The target is the protein component of ribonuclease P from a Chloroflexota bacterium: MERRFRLTSSIEIQRVRRSGKSFAHPLLVLILQAGNDPISRFAVTAGTSIGNAVQRNRAKRLLRAALREVIADFPPGYNGILIARKPLVDANFSQTSAALKSLLNQAGIASSNNNG

The starting design is a helical minibinder of 81 residues: GDEEKARRRALVRRLAARFRAVYDGAEDPEAYDEDEEEFEDFVRDAESAIRRGDDKDYRQSLALVEGKLARFVARVARAAQ

Predicted starting complex, target first:
């Protein structure tokens, strides 16, 4: 994912974890918070509880691929975290993309041309 | 022990420095932003495994670090032809 869309500050990531609004799906959790920067930025995480290094890598690749579908049209000013859940290690891209779009819909987030 | 963790950290840091040097020296580094993001993930996973003392996770994470570095160096070299 392009560097401008990455949330990399440990302080900001912790702020989102502590104070952001969480939306859960069997495959992943989305946490969103209003940020201080007009560019919306995301962190992608996969904890050791979901699997080994290879499985965590696959889960992160799926989440990033799903995020790339929506990031260009994402509303400005958010900091977000995508957290892999264990079933994601066995999911495919279509399932991951649908899960993310479902959570964004629950969060009330749509691009200017998206009614999901 | 502490000595083994230090050796492992030193190795991971050397591999990360190699990646960074190749990335910064590329004609268009931004073309490799996705490679950088993935490599940094593998490094973080390796560092976490070292800290936790998880030898199996360290070996798997290190293999991912090494494999990604090799493929990345090859990609940059090919683009420079």

The site is rich in positive charge. The target offers R3 and R6 near its N terminus, and R56, K60, R61, R64 and R68 along a helix that also carries the uncharged A53, V54 and N57. The binder faces them with a strongly acidic helix 2 and part of helix 3.

All structures and binding changes here come from a model's predictions for each variant, not from measurement. Each variant is built on, and compared with, the best design so far, called the working design.

What happens when D41N turns an acid in the middle of binder helix 2 into an amide? The modelled interface deteriorates sharply. D41 forms a salt bridge with target R64, whereas with N41 the binder cannot be placed reliably. The two side chains are almost the same size, which suggests that the charge matters.

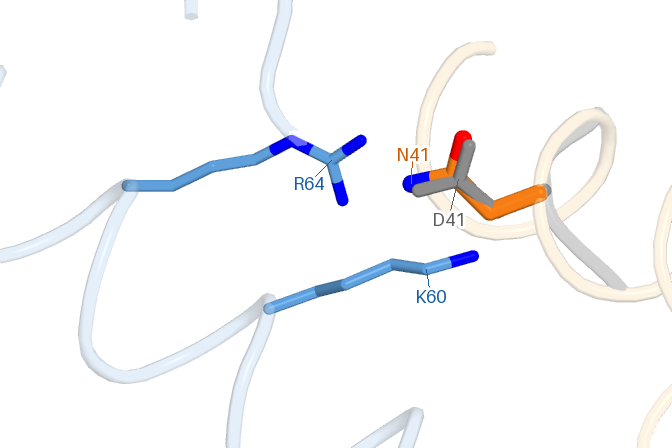
D41N is overlaid on the earlier pose, with the old side chain in gray, the new one in orange, and target K60 and R64 in blue. Dashes in these pictures mark polar contacts in a single prediction; only those that persist from model to model count as bonds in the text.

How does an aromatic ring fare at the same position, in D41Y? This too is a large predicted loss, with no dependable binding arrangement. Tyrosine can lie against arginine, but it cannot reproduce the salt bridge to target R64. A small and a large neutral replacement both point to a need for the carboxylate, and D41 stays.

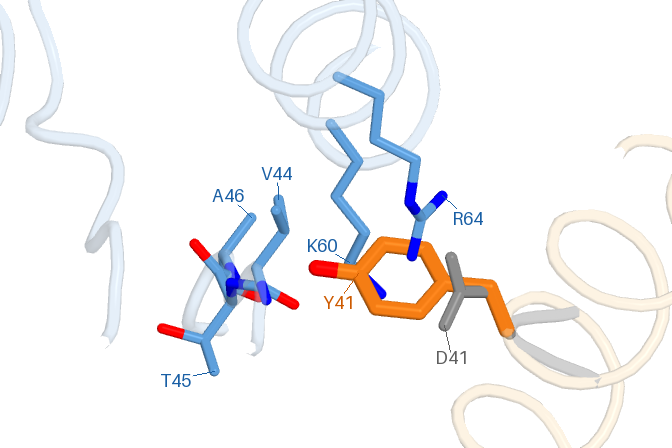
D41Y is laid onto the earlier pose near target V44, T45, A46, K60 and R64.

What does S61W do on binder helix 3? It is predicted to destabilize the complex severely. The serine only grazes target A53 and R56, and with tryptophan the binder's placement becomes uncertain. There may be too little room for a rigid double ring.

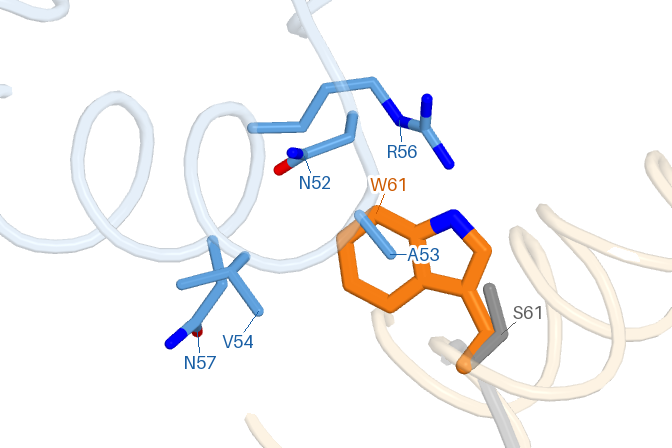
S61W is superimposed on the earlier pose beside target N52, A53, V54, R56 and N57.

Back on helix 2, what follows from E38M? Predicted binding is essentially unchanged. The glutamate's salt bridge with target R61 gives way to methionine resting against the same arginine. Arginine has a hydrocarbon stem as well as a charged tip, so packing plausibly makes up for the lost pairing. The working design keeps E38.

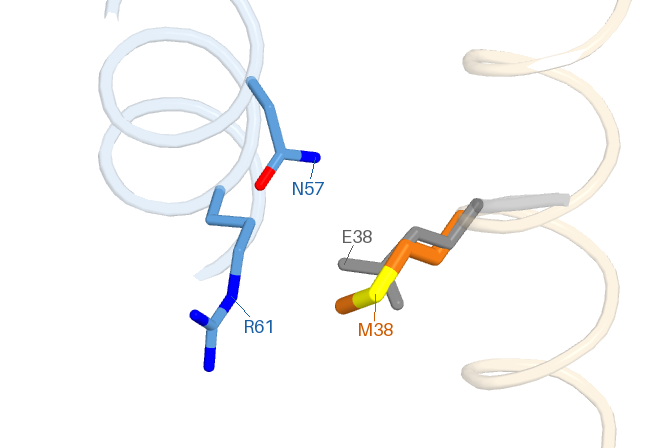
E38M is shown with target N57 and R61.

Suppose E34D shortens another helix 2 acid by one carbon: what then? The modelled interface improves. E34 lies against target R68 and forms a salt bridge with it, while D34 keeps the bridge and exchanges the packing for a hydrogen bond to the backbone of target M1. The shorter side chain seems to put its carboxylate within reach of both partners. This variant becomes the working design.

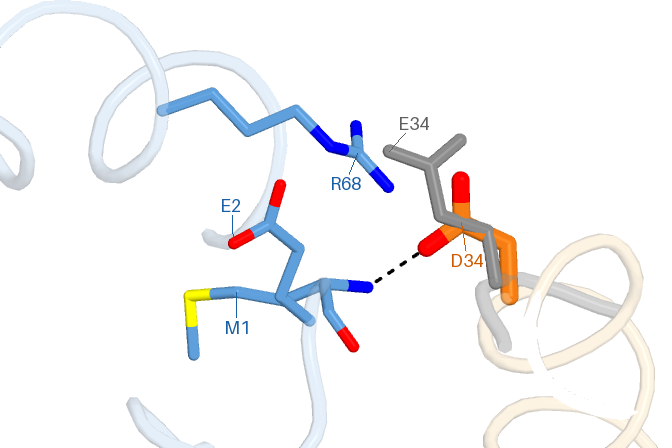
E34D appears with target M1, E2 and R68.

What comes of D34E/K68Y, which restores that glutamate and puts tyrosine on binder helix 3? The pair is predicted to diminish binding greatly. Beforehand, D34 engages target M1 and R68, and binder K68 has no lasting contact; afterwards, no reliable complex emerges. Reverting position 34 alone would simply restore the starting design, so the tyrosine probably contributes, although the contacts do not show how.

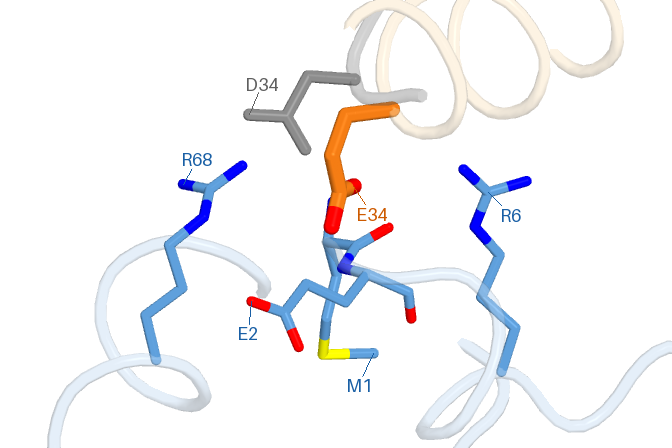
D34E is overlaid on the earlier pose with target M1, E2, R6 and R68.

And with a different helix 3 companion, in D34E/R75K? The result is a predicted loss, though a smaller one. E34 again lies against target R68 and pairs with it, but the hydrogen bond to target M1 is gone. Binder position 75 makes no consistent contact with either side chain. This agrees with the earlier preference for D34, which is retained.

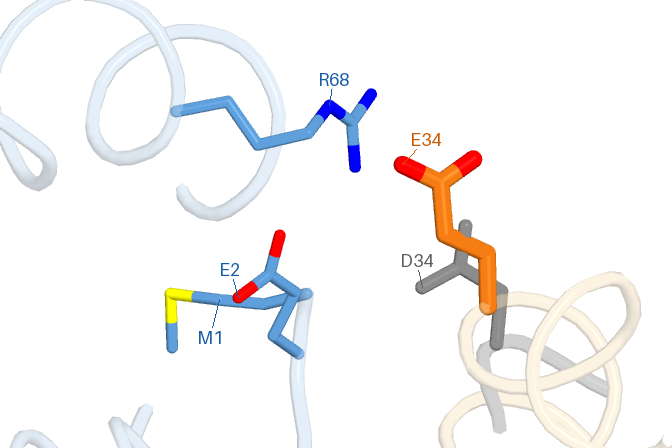
D34E is drawn beside target M1, E2 and R68.

How does helix 2 respond to a branched hydrophobic residue, in E38I? The modelled interface deteriorates. Where glutamate forms a salt bridge with target R61, isoleucine hardly reaches it. Shorter and stiffer than methionine, it apparently gives up the charge without supplying packing in return.

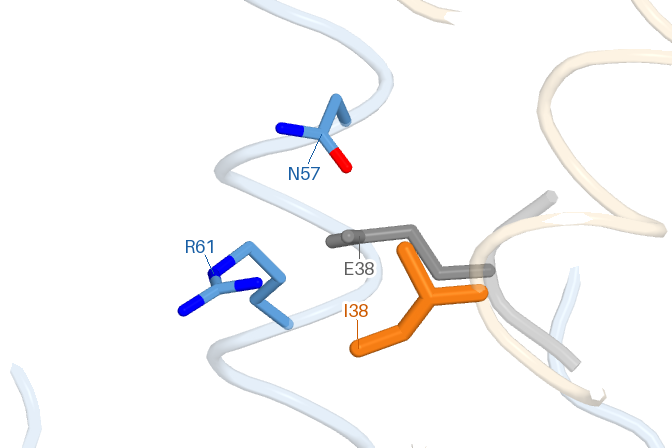
E38I is shown near target N57 and R61.

What if the same position keeps its charge on a shorter side chain, in E38D? A large predicted loss follows. The salt bridge moves from target R61 to target R64, already the partner of binder D41. Taken with methionine and isoleucine, this suggests that reaching R61 matters more here than charge alone. The shortening that suits position 34 does not transfer, and E38 stays.

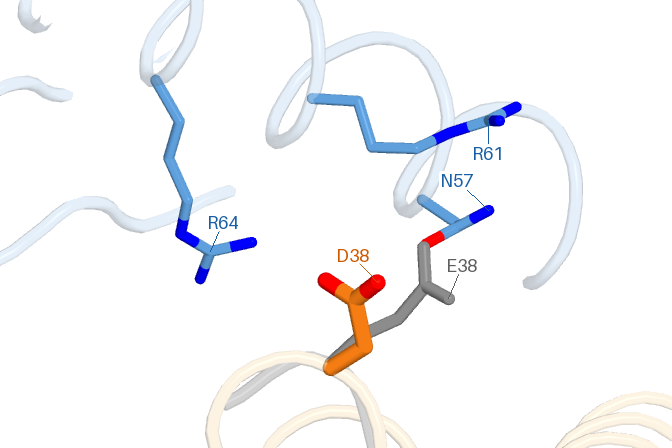
E38D appears with target N57, R61 and R64.

Returning to helix 3, what is the effect of S61I? It is predicted to boost binding. Like serine, isoleucine only brushes target A53 and R56, so its own contacts explain little. Elsewhere, binder Q60 gains a hydrogen bond to the backbone of target A53, while binder K68 approaches the like-charged target R61. Binder D33 stops resting on target R3, and binder E37 loses salt bridges to target R6 and R64. Perhaps moderate bulk lets the binder settle differently where tryptophan cannot fit. I61 is carried forward.

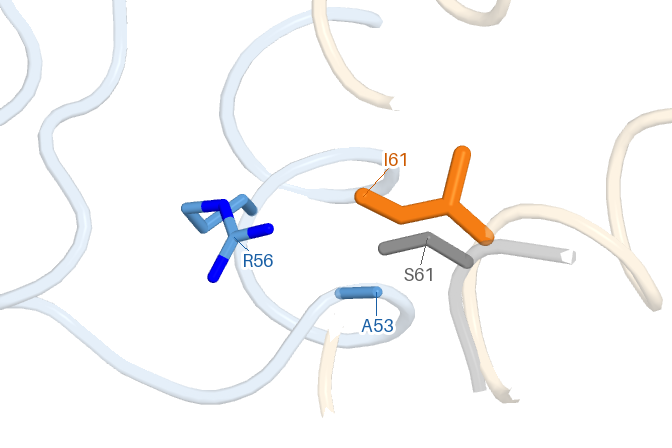
S61I is drawn with target A53 and R56.

What do two arginines on helices 1 and 3, A6R/E66R, bring? The prediction stays about level. Neither binder position holds a contact with the target before or after, which may be why extra positive charge is tolerated despite the basic site. The pair is not adopted.

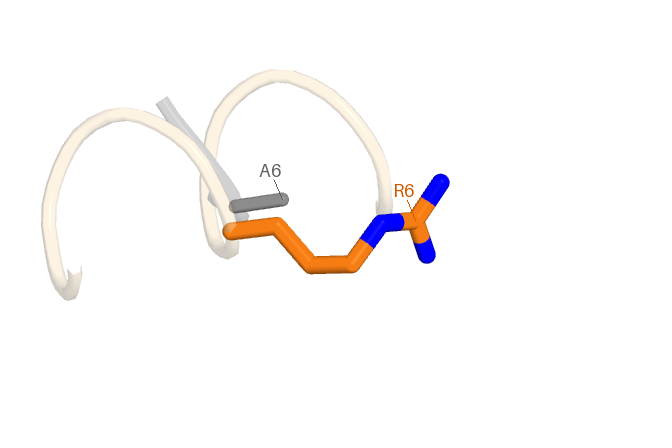
A6R is shown with no target residue close enough to draw.

How does E30K/F42Q, with both substitutions on helix 2, turn out? It is predicted to stabilize the complex. Position 30 has no regular partner either way, while F42's packing against target N57 becomes a hydrogen bond from Q42, a natural match between two amides. Binder E38 also gains a hydrogen bond to N57, binder E40 a salt bridge to target R3, and binder L64 contact with target V54. The contacts make Q42 a tempting explanation, but neither substitution is tested alone. Both enter the working design.

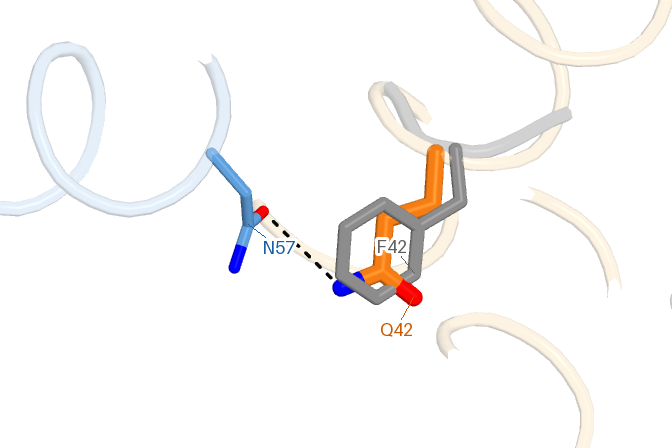
F42Q appears beside target N57.

What does methionine do at another helix 2 acid, in E37M? It is predicted to diminish binding. E37 lies against target R6 and R64 and hydrogen bonds to the backbone of target M1. Methionine touches all three but loses that bond, and the bridge from binder E40 to target R3 also disappears. Packing alone seems insufficient here, so E37 remains.

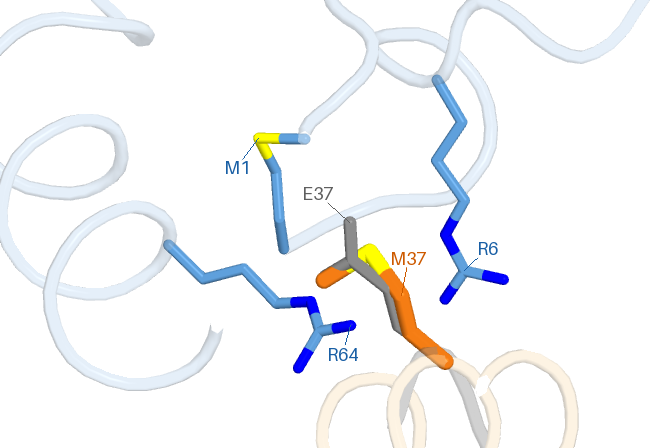
E37M is shown among target M1, R6 and R64.

And one residue earlier, what about E36L? Here the modelled interface deteriorates as well. E36 forms salt bridges with both target R3 and R6, whereas leucine finds no steady partner, and binder D33 loses its contact with target E2. A hydrophobic side chain presumably has little to offer these two charged tips.

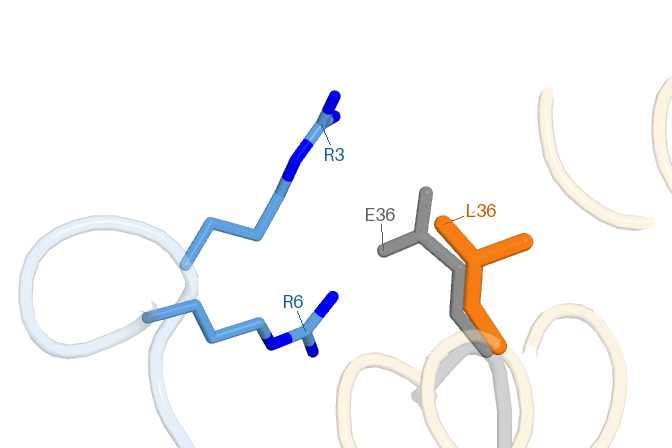
E36L is drawn with target R3 and R6.

What is the combined effect of E38Q/D57E, on helices 2 and 3? The predicted loss is large. Q38 still lies against target R61 but loses the salt bridge to it and the hydrogen bond to target N57. E57 preserves the salt bridge that D57 makes with target R56. Binder E37 regains a bridge to target R64, and binder R52 moves away from the like-charged R56, yet these do not compensate. Since neutral methionine is tolerated at position 38 in the starting design, lost charge may not be the whole explanation, and the two substitutions cannot be separated. Neither is kept.

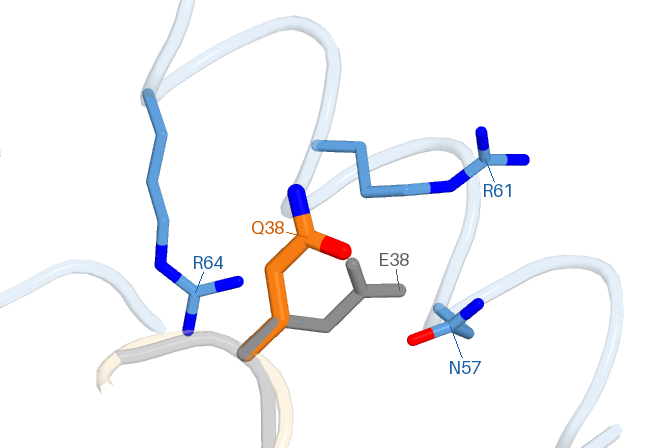
E38Q appears with target N57, R61 and R64.

Further along helix 2, how does D45W fare? It is predicted to destabilize the complex. A salt bridge to target K60 is replaced by a ring spread across target R56, N57 and K60. Other contacts shift too: binder E37 gains bridges to target R6 and R64, binder E38 moves its packing from target R61 to N57, and binder D33 leaves target E2. Touching more residues apparently does not make up for a well-placed charge pair, and D45 stays.

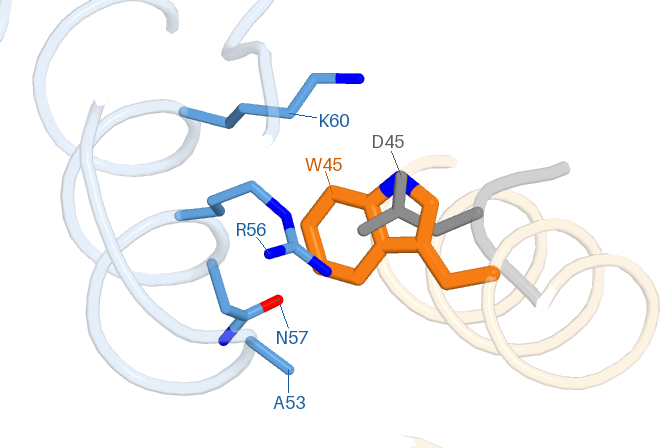
D45W is shown beside target A53, R56, N57 and K60.

Over on helix 1, what does R20N change? There is no appreciable predicted gain or loss. R20 sits near target R3, a like charge, while asparagine makes no persistent contact. Any relief from repulsion may be offset by the accompanying loss of the bridge between binder E40 and R3. The working design retains R20.

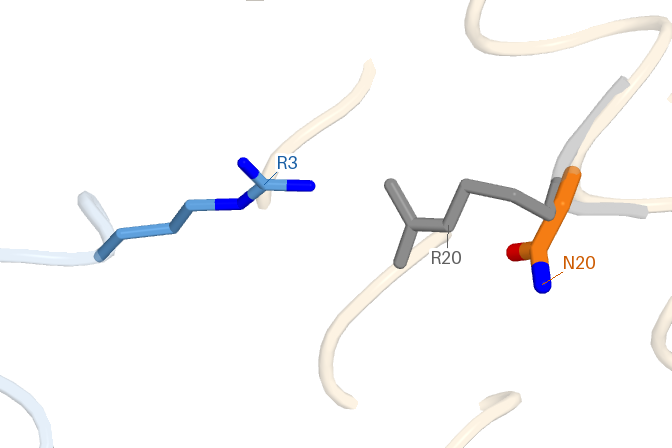
R20N is drawn near target R3.

What happens with proline in helix 2, in E40P? The modelled interface deteriorates. E40 pairs with target R3 and R6, and proline engages neither. Binder D33 and D34 lose their packing against target E2 and R68, respectively, and binder E38 loses its hydrogen bond to target N57, although binder E37 gains a bridge to target R64. Proline removes the charge and lacks the backbone NH that a helix uses, so either effect could contribute. E40 is kept.

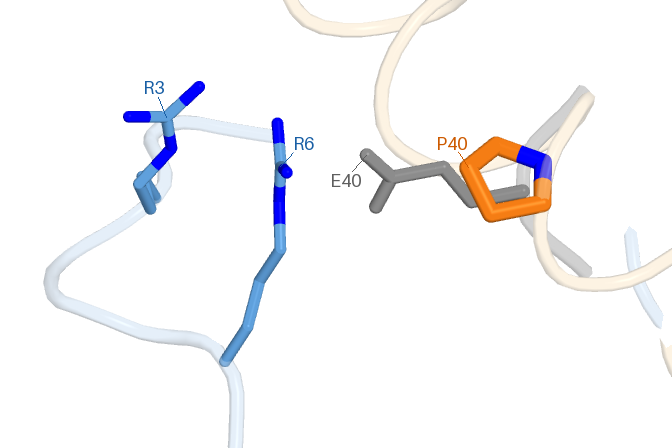
E40P appears with target R3 and R6.

The best design overall carries E30K/E34D/F42Q/S61I, and its confidently modelled interface is a large predicted gain over the start: GDEEKARRRALVRRLAARFRAVYDGAEDPKAYDDDEEEFEDQVRDAESAIRRGDDKDYRQILALVEGKLARFVARVARAAQ

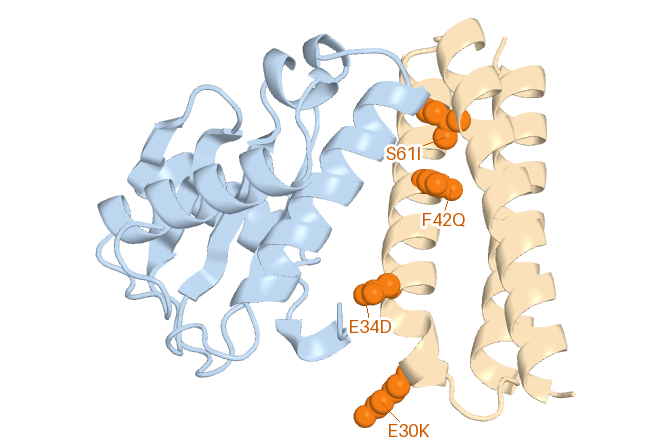
The whole final complex shows the target in pale blue and the binder in pale orange, with side chains that differ from the start as orange spheres.

What, then, does this target want from a binder? The predictions favor an acidic helix whose side chains are matched in length to their partners. Binder D41 appears central, pairing with target K60 and R64, while binder D45 also pairs with K60. At the target's N terminus, the predictions favor glutamates at binder positions 36 and 40 for R3 and R6, and at 37 for the backbone of M1. Position 34 does better with the short aspartate, which links target M1 and R68, whereas position 38 seems to need a long side chain such as glutamate to reach target R61.

Around the uncharged patch, the favored design offers Q42, introduced together with K30, to target N57, and L64 to target A53, V54 and N57. It places isoleucine at binder position 61 and keeps D57 paired with target R56. The predictions argue against neutralizing D41, shortening or branching position 38, trading the acids at 36, 37 or 45 for hydrophobic residues, and putting tryptophan at 61 or proline at 40.